# Substitutions in a nanobody against DndE

The target was the DNA sulfur modification protein DndE from Pseudomonadales, or possibly one domain of it.

Target sequence: MIDRIRLTATAKNQLITLKRKTGLQHYNSFCRHALCLSLANSSEIPPENLNFSGGLEIDWSTISGDTSSVLINLIYTAHKEQVISEEQLKTEITQHIHRGLSYLYNMSADEIIKKLERPLTH

Starting nanobody, numbered sequentially along the chain: QVQLQESGGGLVQAGGSLRLSCAASGIIDSFIAMAWYRQTPGKQRERIAIIADNGLTLYVDSVKGRFTISRDDAKNTMYLQMNSLIPEDTAVYYCNLLEYKDKLYRLFWGRGTQVTVSS

Modelled complex:
Amino acid sequence: MIDRIRLTATAKNQLITLKRKTGLQHYNSFCRHALCLSLANSSEIPPENLNFSGGLEIDWSTISGDTSSVLINLIYTAHKEQVISEEQLKTEITQHIHRGLSYLYNMSADEIIKKLERPLTH
Amino acid sequence: QVQLQESGGGLVQAGGSLRLSCAASGIIDSFIAMAWYRQTPGKQRERIAIIADNGLTLYVDSVKGRFTISRDDAKNTMYLQMNSLIPEDTAVYYCNLLEYKDKLYRLFWGRGTQVTVSS
């Protein structure tokens, strides 16, 4: 099972800015919605070598909460391959969160708050 | 190996109802989620509903309130109750199942069942 997600120093600074900009307190909520925002974009994420020096780690269970299985199904369904290792899936999650944080970072505080207020599931 | 078979499709008048089934067979150590997708000719498959192993559900807005996903764990069968059908619901409906086993994630797809909603 996926245990931890590593974030770059840039992503950490984006989270700090998002927290200050919106007044919202929880990195896990930003990361979860960032993932969903990135998944809504059908463009493939270009492969790149992320540098995690100076970043942070967050448990996947903290990001996903009770939606872990739903989020994994969403990620997996975009793949052509029927079998993916845990390590490959962790890489996909990491890439989507980083792209999604960049999207949130570029939104206004009002847009971000509206996005985070929407329930992901019932 | 897991195999999925959809059933319950067919022709129905607008405003009508259908119940789709997706029966899973083979050895299933642990499922993570099951989902319903649909596809019209010339378009990509569209996710419509997901049910997770913990019972949590997700619906796209276009079917919310009209469609209900459910699962019978004893039969390894997922259902889609489709009410208030409209011609735009006409599509091939596919189920999938996500499994986690031996540190690998495996996705299985059914062959699809046609739903046709006449006006």
């Amino acid at each position: 099972m996926i245990d931890r997600i590593r974030l770059t120093a840039t992503a950490k600074n984006q989270l700090i800015t998002l927290k200050r900009k919106t007044g919202l307190q929880h990195y896990n909520s930003f990361c979860r919605h960032a993932l969903c925002l990135s998944l809504a974009n059908s463009s493939e994420i270009p492969p790149e070598n992320l540098n995690f020096s100076g970043g942070l780690e967050i448990d996947w269970s903290t990001i996903s909460g009770d939606t872990s299985s739903v989020l994994i199904n969403l990620i997996y369904t975009a793949h052509k391959e029927q079998v993916i290792s845990e390590e490959q899936l962790k890489t996909e999650i990491t890439q989507h969160i980083h792209r999604g944080l960049s999207y949130l970072y570029n939104m206004s505080a009002d847009e971000i708050i509206k996005k985070l207020e929407r329930p992901l599931t019932h | 190996q897991v195999q999925l078979q959809e059933s319950g499709g067919g022709l129905v008048q607008a405003g009508g109802s259908l119940r789709l089934s997706c029966a899973a067979s083979g050895i299933i150590d642990s499922f993570i989620a099951m989902a319903w997708y649909r596809q019209t000719p010339g378009k990509q498959r569209e996710r419509i509903a997901i049910i997770a192993d913990n019972g949590l559900t997700l619906y796209v807005d276009s079917v919310k309130g009209r469609f209900t996903i459910s699962r019978d764990d004893a039969k390894n069968t997922m259902y889609l109750q489709m009410n208030s059908l409209i011609p735009e619901d006409t599509a091939v409906y596919y189920c999938n199942l996500l499994e986690y086993k031996d540190k690998l994630y495996r996705l299985f797809w059914g062959r699809g069942t046609q739903v046709t909603v006449s006006s």

Nothing was measured in a lab: both the structures and the effects on binding were computed predictions.

## 1. Position 50

Changing I to S at position 50, in CDR2, was predicted to diminish binding. Isoleucine had rested against the target's helical residues V70, N73 and L74, whereas serine only grazed V70. A small polar side chain probably left this largely hydrophobic patch uncovered. The starting design remained the parent, meaning the best design so far.

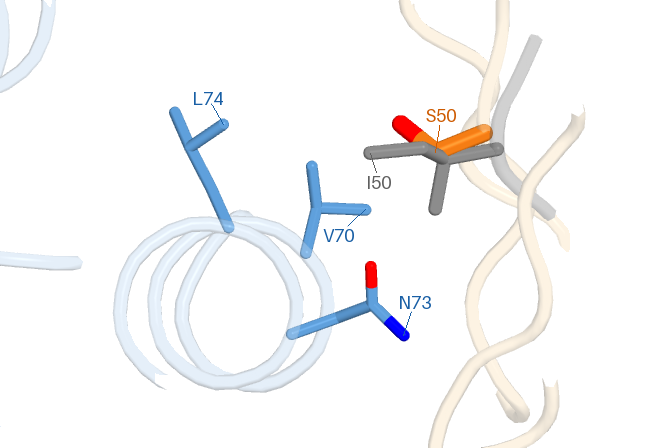
I to S at position 50, with the old side chain in gray, the new one in orange, and target residues V70, N73 and L74 in blue. These views use one predicted model apiece and draw its polar contacts as dashes; only those that persist from model to model count as bonds in the text.

## 2. Positions 53 and 59

Two CDR2 substitutions, D to Y at position 53 and Y to H at position 59, gave a predicted loss. D53 had hydrogen bonded to the target's S69, while tyrosine simply lay against it. Position 59 made only glancing contact either way. The missing hydrogen bond was a plausible cause, but neither substitution was tested alone.

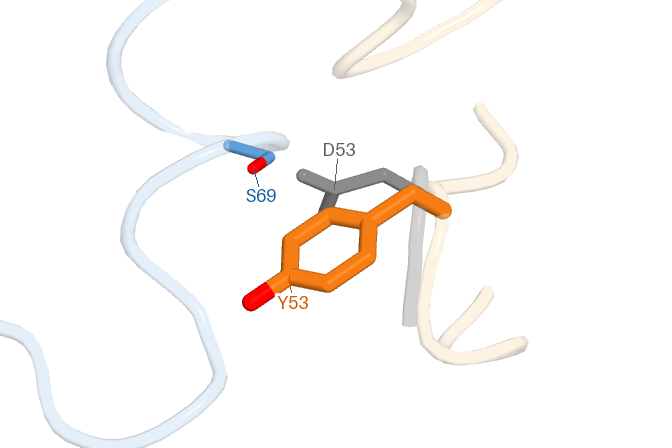
D to Y at position 53, beside the target's S69.

## 3. Position 56

With L to I at position 56, in CDR2, predicted binding was essentially unchanged, and the parent was kept. Leucine had contacted the target's D66, T67 and T121, while isoleucine retained only D66. The contacts it gave up apparently contributed little.

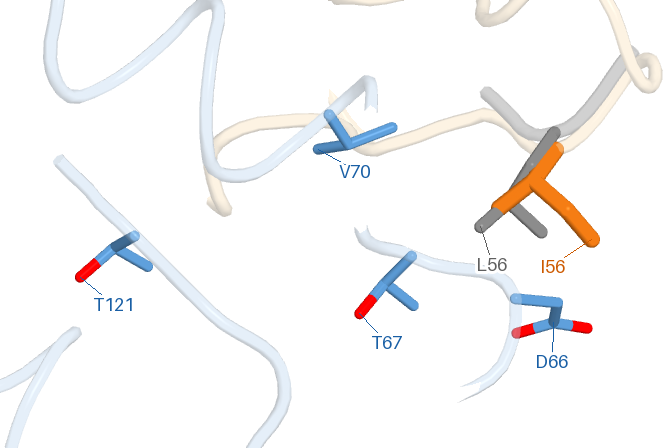
L to I at position 56, with target residues D66, T67, V70 and T121.

## 4. Position 52

A to P at position 52, also in CDR2, produced a predicted loss. Both residues only brushed the target's S69 and V70, but their neighbors were affected: binder D53 lost its hydrogen bond to target S69, and binder I50 and L56 lost contact with target L74 and T67, respectively. Proline's constrained backbone may have distorted the loop.

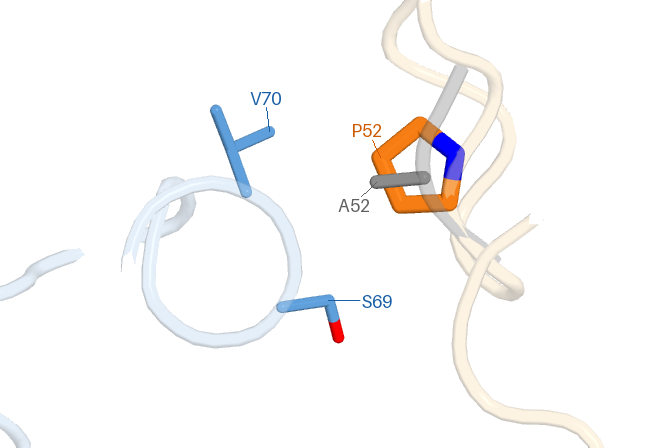
A to P at position 52, near the target's S69 and V70.

## 5. Positions 100 and 103

Combining Y to R at position 100 with K to T at position 103, both in CDR3, was predicted to boost binding. Y100 had hydrogen bonded to the target's E86 and the backbone of its M1. Arginine stayed against M1 and formed a salt bridge with E86, while threonine preserved lysine's backbone hydrogen bond to that same glutamate.

Charge pairing was a reasonable explanation, although the two effects could not be separated. This variant became the parent.

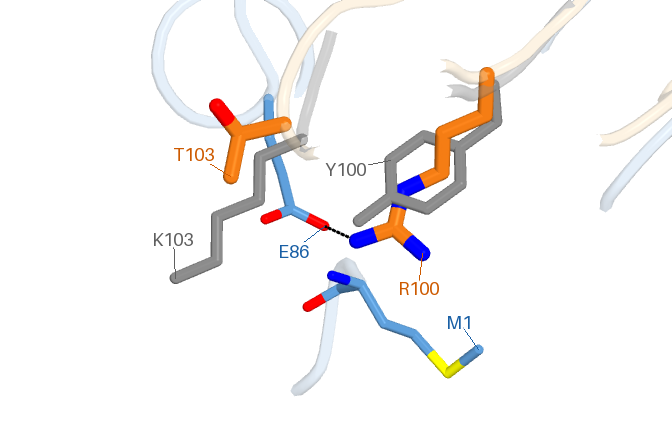
Y to R at position 100 and K to T at position 103, with the target's M1 and E86.

## 6. Position 107

L to A at position 107, in CDR3, brought a predicted gain and was carried forward. Leucine had touched the target's Y76 and T77 and shared a backbone hydrogen bond with its Q82. Alanine kept the Y76 contact, and its backbone bonded to Y76 instead.

Meanwhile, the binder's framework residue R47 gained a hydrogen bond to target T77, and binder Y105 let go of target Y76. Removing bulk may have let this target loop settle more comfortably.

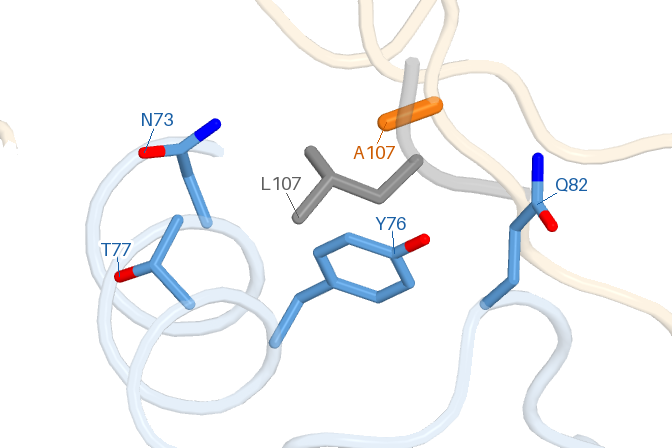
L to A at position 107, among target residues N73, Y76, T77 and Q82.

## 7. Positions 98 and 103

The CDR3 pair L to Y at position 98 and T to Y at position 103 was predicted to diminish binding sharply. L98 had nestled among the target's I72, N73 and Y76. Tyrosine added a hydrogen bond to N73 but lost I72. Binder Y103 kept the backbone bond to target E86 and also leaned against it.

A large ring may have fitted poorly at position 98, though either substitution could have been responsible.

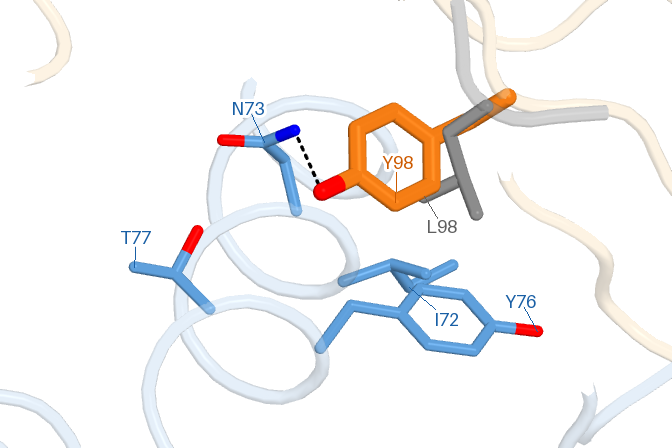
L to Y at position 98, with the target's I72, N73, Y76 and T77.

## 8. Position 107

A to M at position 107 resulted in a predicted loss. Methionine restored the arrangement seen with leucine, touching the target's Y76 and T77 and bonding through its backbone to Q82. Having more contacts than alanine did not help, which supported the idea that bulk carried a cost here.

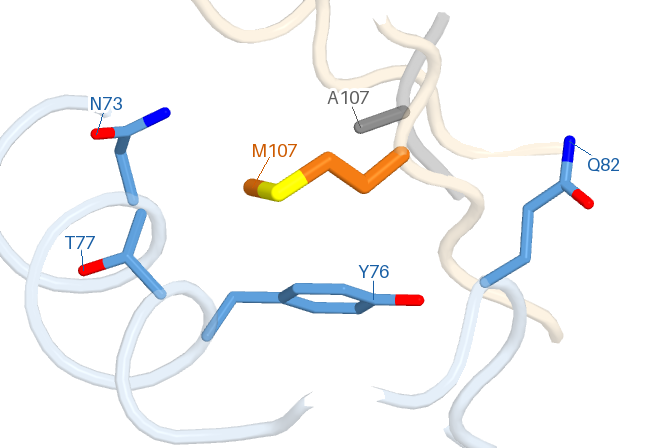
A to M at position 107, with target residues N73, Y76, T77 and Q82.

## 9. Positions 54 and 104

N to S at position 54 in CDR2, together with L to I at position 104 in CDR3, was predicted to diminish binding. Asparagine had hydrogen bonded to the backbone of the target's D66, which the shorter serine scarcely reached. Leucine had spanned V83 and S85 on a target strand, while isoleucine held only S85. Either missing contact could have mattered.

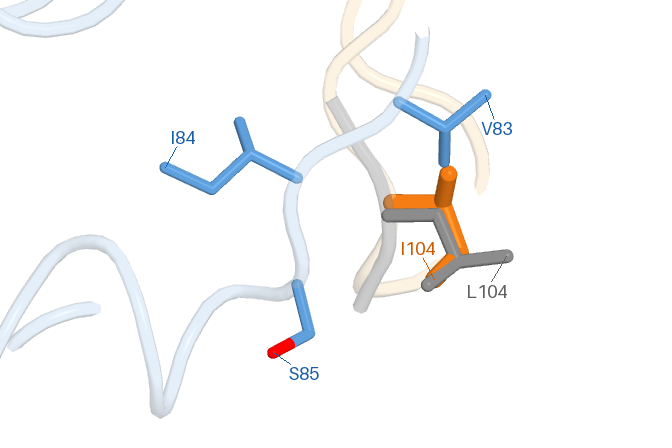
L to I at position 104, alongside the target's V83, I84 and S85.

## 10. Position 104

L to V at position 104 left predicted binding about level, so the parent kept leucine. Valine maintained contact with the target's V83 and gave up S85. Covering both strand residues therefore seemed unnecessary, at least while the hydrophobic contact with V83 remained.

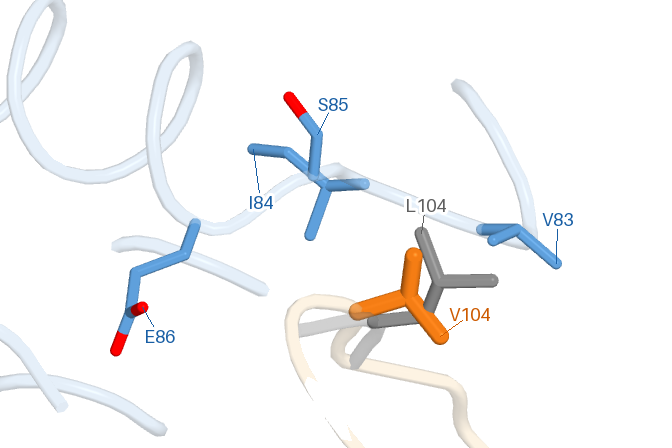
L to V at position 104, alongside the target's V83, I84, S85 and E86.

## 11. Positions 50 and 58

In CDR2, I to Y at position 50 plus L to M at position 58 caused a large predicted loss. In the parent, I50 touched the target's N73, and L58 lay against the target's V70 and T121. The variant could not be placed reliably on the target, so its contacts offered no explanation. Crowding by tyrosine was one untested possibility.

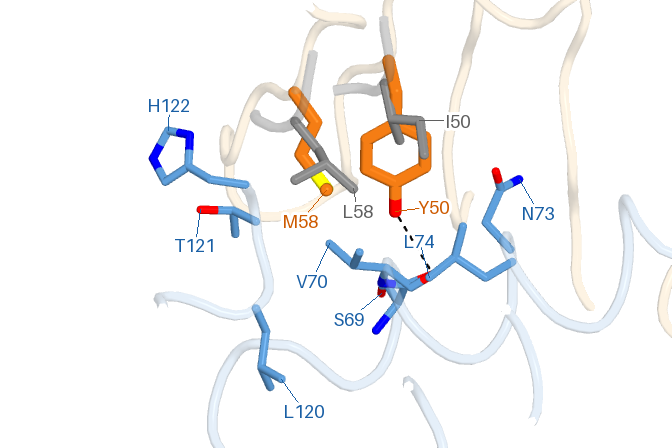
I to Y at position 50 and L to M at position 58, with target residues including V70, N73, L74 and T121.

## 12. Position 107

Substituting A to I at position 107 was predicted to diminish binding. Isoleucine contacted the target's Y76, T77 and Q82 and hydrogen bonded to Q82 through its backbone, while binder R47 lost its bond to target T77. Methionine had fallen short without breaking that bond, so size was the likelier common factor among leucine, methionine and isoleucine.

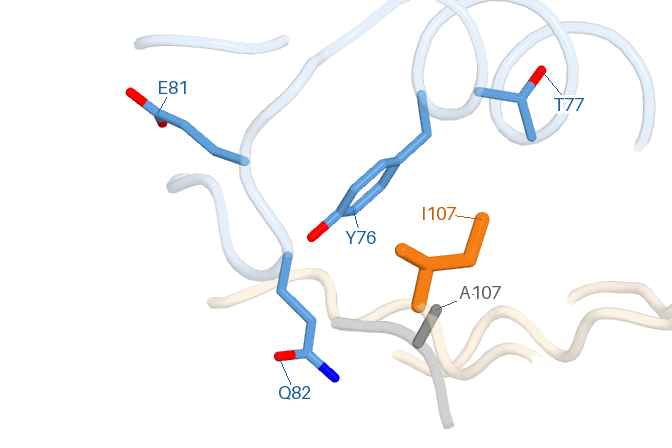
A to I at position 107, with the target's Y76, T77, E81 and Q82.

## 13. Position 98

For L to V at position 98, the outcome was a predicted loss. Valine still met the target's N73 and Y76 but no longer reached I72. The tyrosine variant had lost the same contact, suggesting that leucine's length and shape suited this hydrophobic spot on the helix.

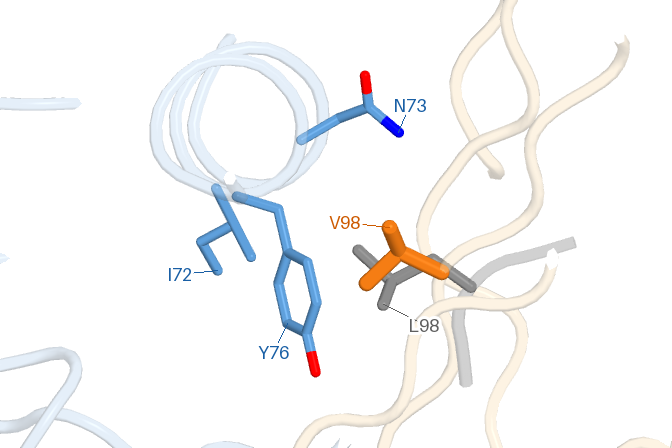
L to V at position 98, facing the target's I72, N73 and Y76.

## 14. Position 105

Y to E at position 105, in CDR3, was predicted to diminish binding greatly. Tyrosine had sat against the target's I72, E86 and L89, with a backbone hydrogen bond to its I84. No dependable binding arrangement emerged for the variant. Glutamate probably both removed hydrophobic contact and brought a negative charge close to the acidic E86.

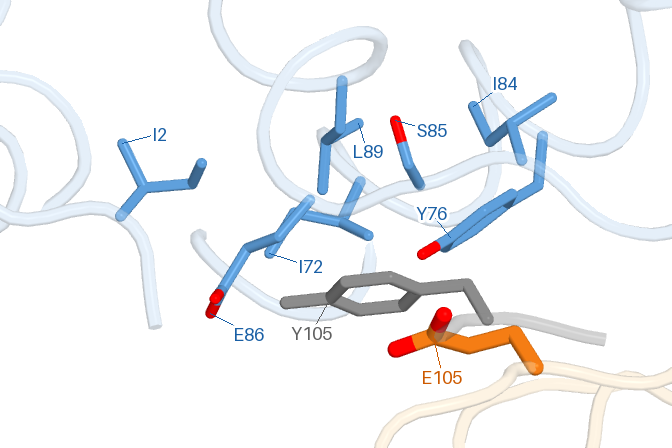
Y to E at position 105, with target residues including I72, I84, E86 and L89.

## 15. Position 58

L to W at position 58, in CDR2, was predicted to boost binding, and the variant became the parent. Leucine had contacted the target's V70 and T121, whereas tryptophan covered V70 and L74, one helical turn apart. Its broad ring probably suited that hydrophobic surface.

Elsewhere, binder R47 gained a hydrogen bond to the backbone of target N73, and binder A107 switched its backbone bond from target Y76 to Q82.

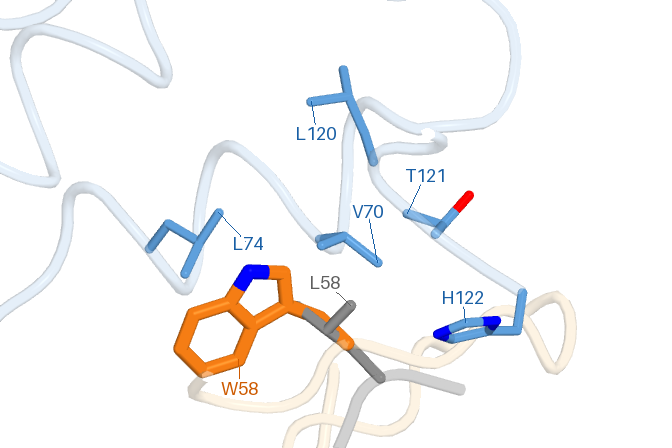
L to W at position 58, with the target's V70, L74, L120, T121 and H122.

## 16. Position 50

I to G at position 50 led to a predicted loss. Isoleucine had pressed against the target's N73 and L74, but glycine made no lasting contact, and binder W58 also lost touch with L74. As with serine, removing the hydrophobic side chain seemed to leave the helix poorly covered.

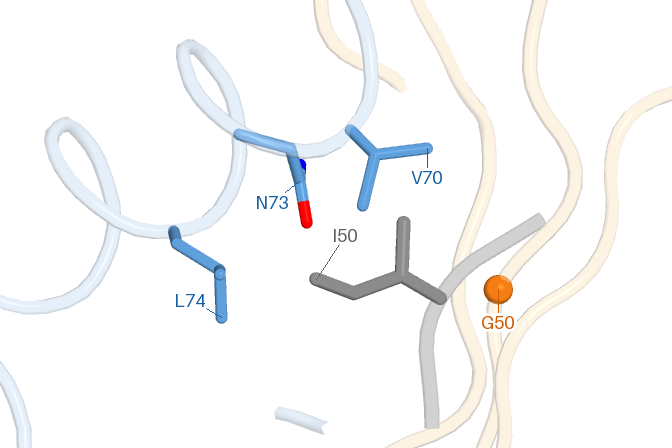
I to G at position 50, facing the target's V70, N73 and L74.

## The best design and what the predictions favor

Variant 15 was the best overall, with a large predicted gain over the start and a confidently modelled interface. It carried L to W at position 58, Y to R at position 100, K to T at position 103 and L to A at position 107.

Final sequence: QVQLQESGGGLVQAGGSLRLSCAASGIIDSFIAMAWYRQTPGKQRERIAIIADNGLTWYVDSVKGRFTISRDDAKNTMYLQMNSLIPEDTAVYYCNLLERKDTLYRAFWGRGTQVTVSS

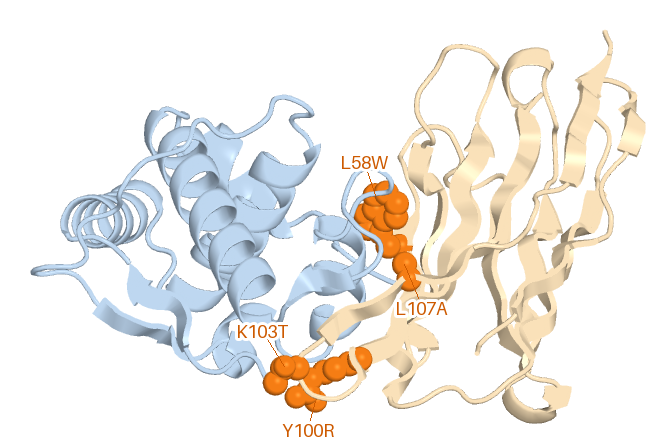
The whole final complex, with the target in pale blue, the binder in pale orange, and side chains that differ from the start as orange spheres.

Along the target helix spanning S69 to L74, the predictions favor well-fitted hydrophobic side chains on the binder: isoleucine at 50, tryptophan at 58 and leucine at 98. Beside them, binder D53 and N54 supplied hydrogen bonds that seem worth keeping, although each was replaced only in a double substitution. Framework R47 also bonded to the target backbone but was never varied.

In CDR3, they favor aromatic Y105 against the target's I72 and L89, a small alanine at 107, and backbone pairing with the target's Q82, I84 and E86. Binder R100 and T103 are favored as a pair, though the arginine's salt bridge was not among the final contacts. Positions 56 and 104 tolerated isoleucine and valine, respectively.

The predictions argue against tiny residues at 50, proline at 52, a shorter side chain at 98, glutamate at 105 and bulk at 107. Tyrosine at 50 or 98 also deserves caution, since each belonged to a double substitution with a large predicted loss.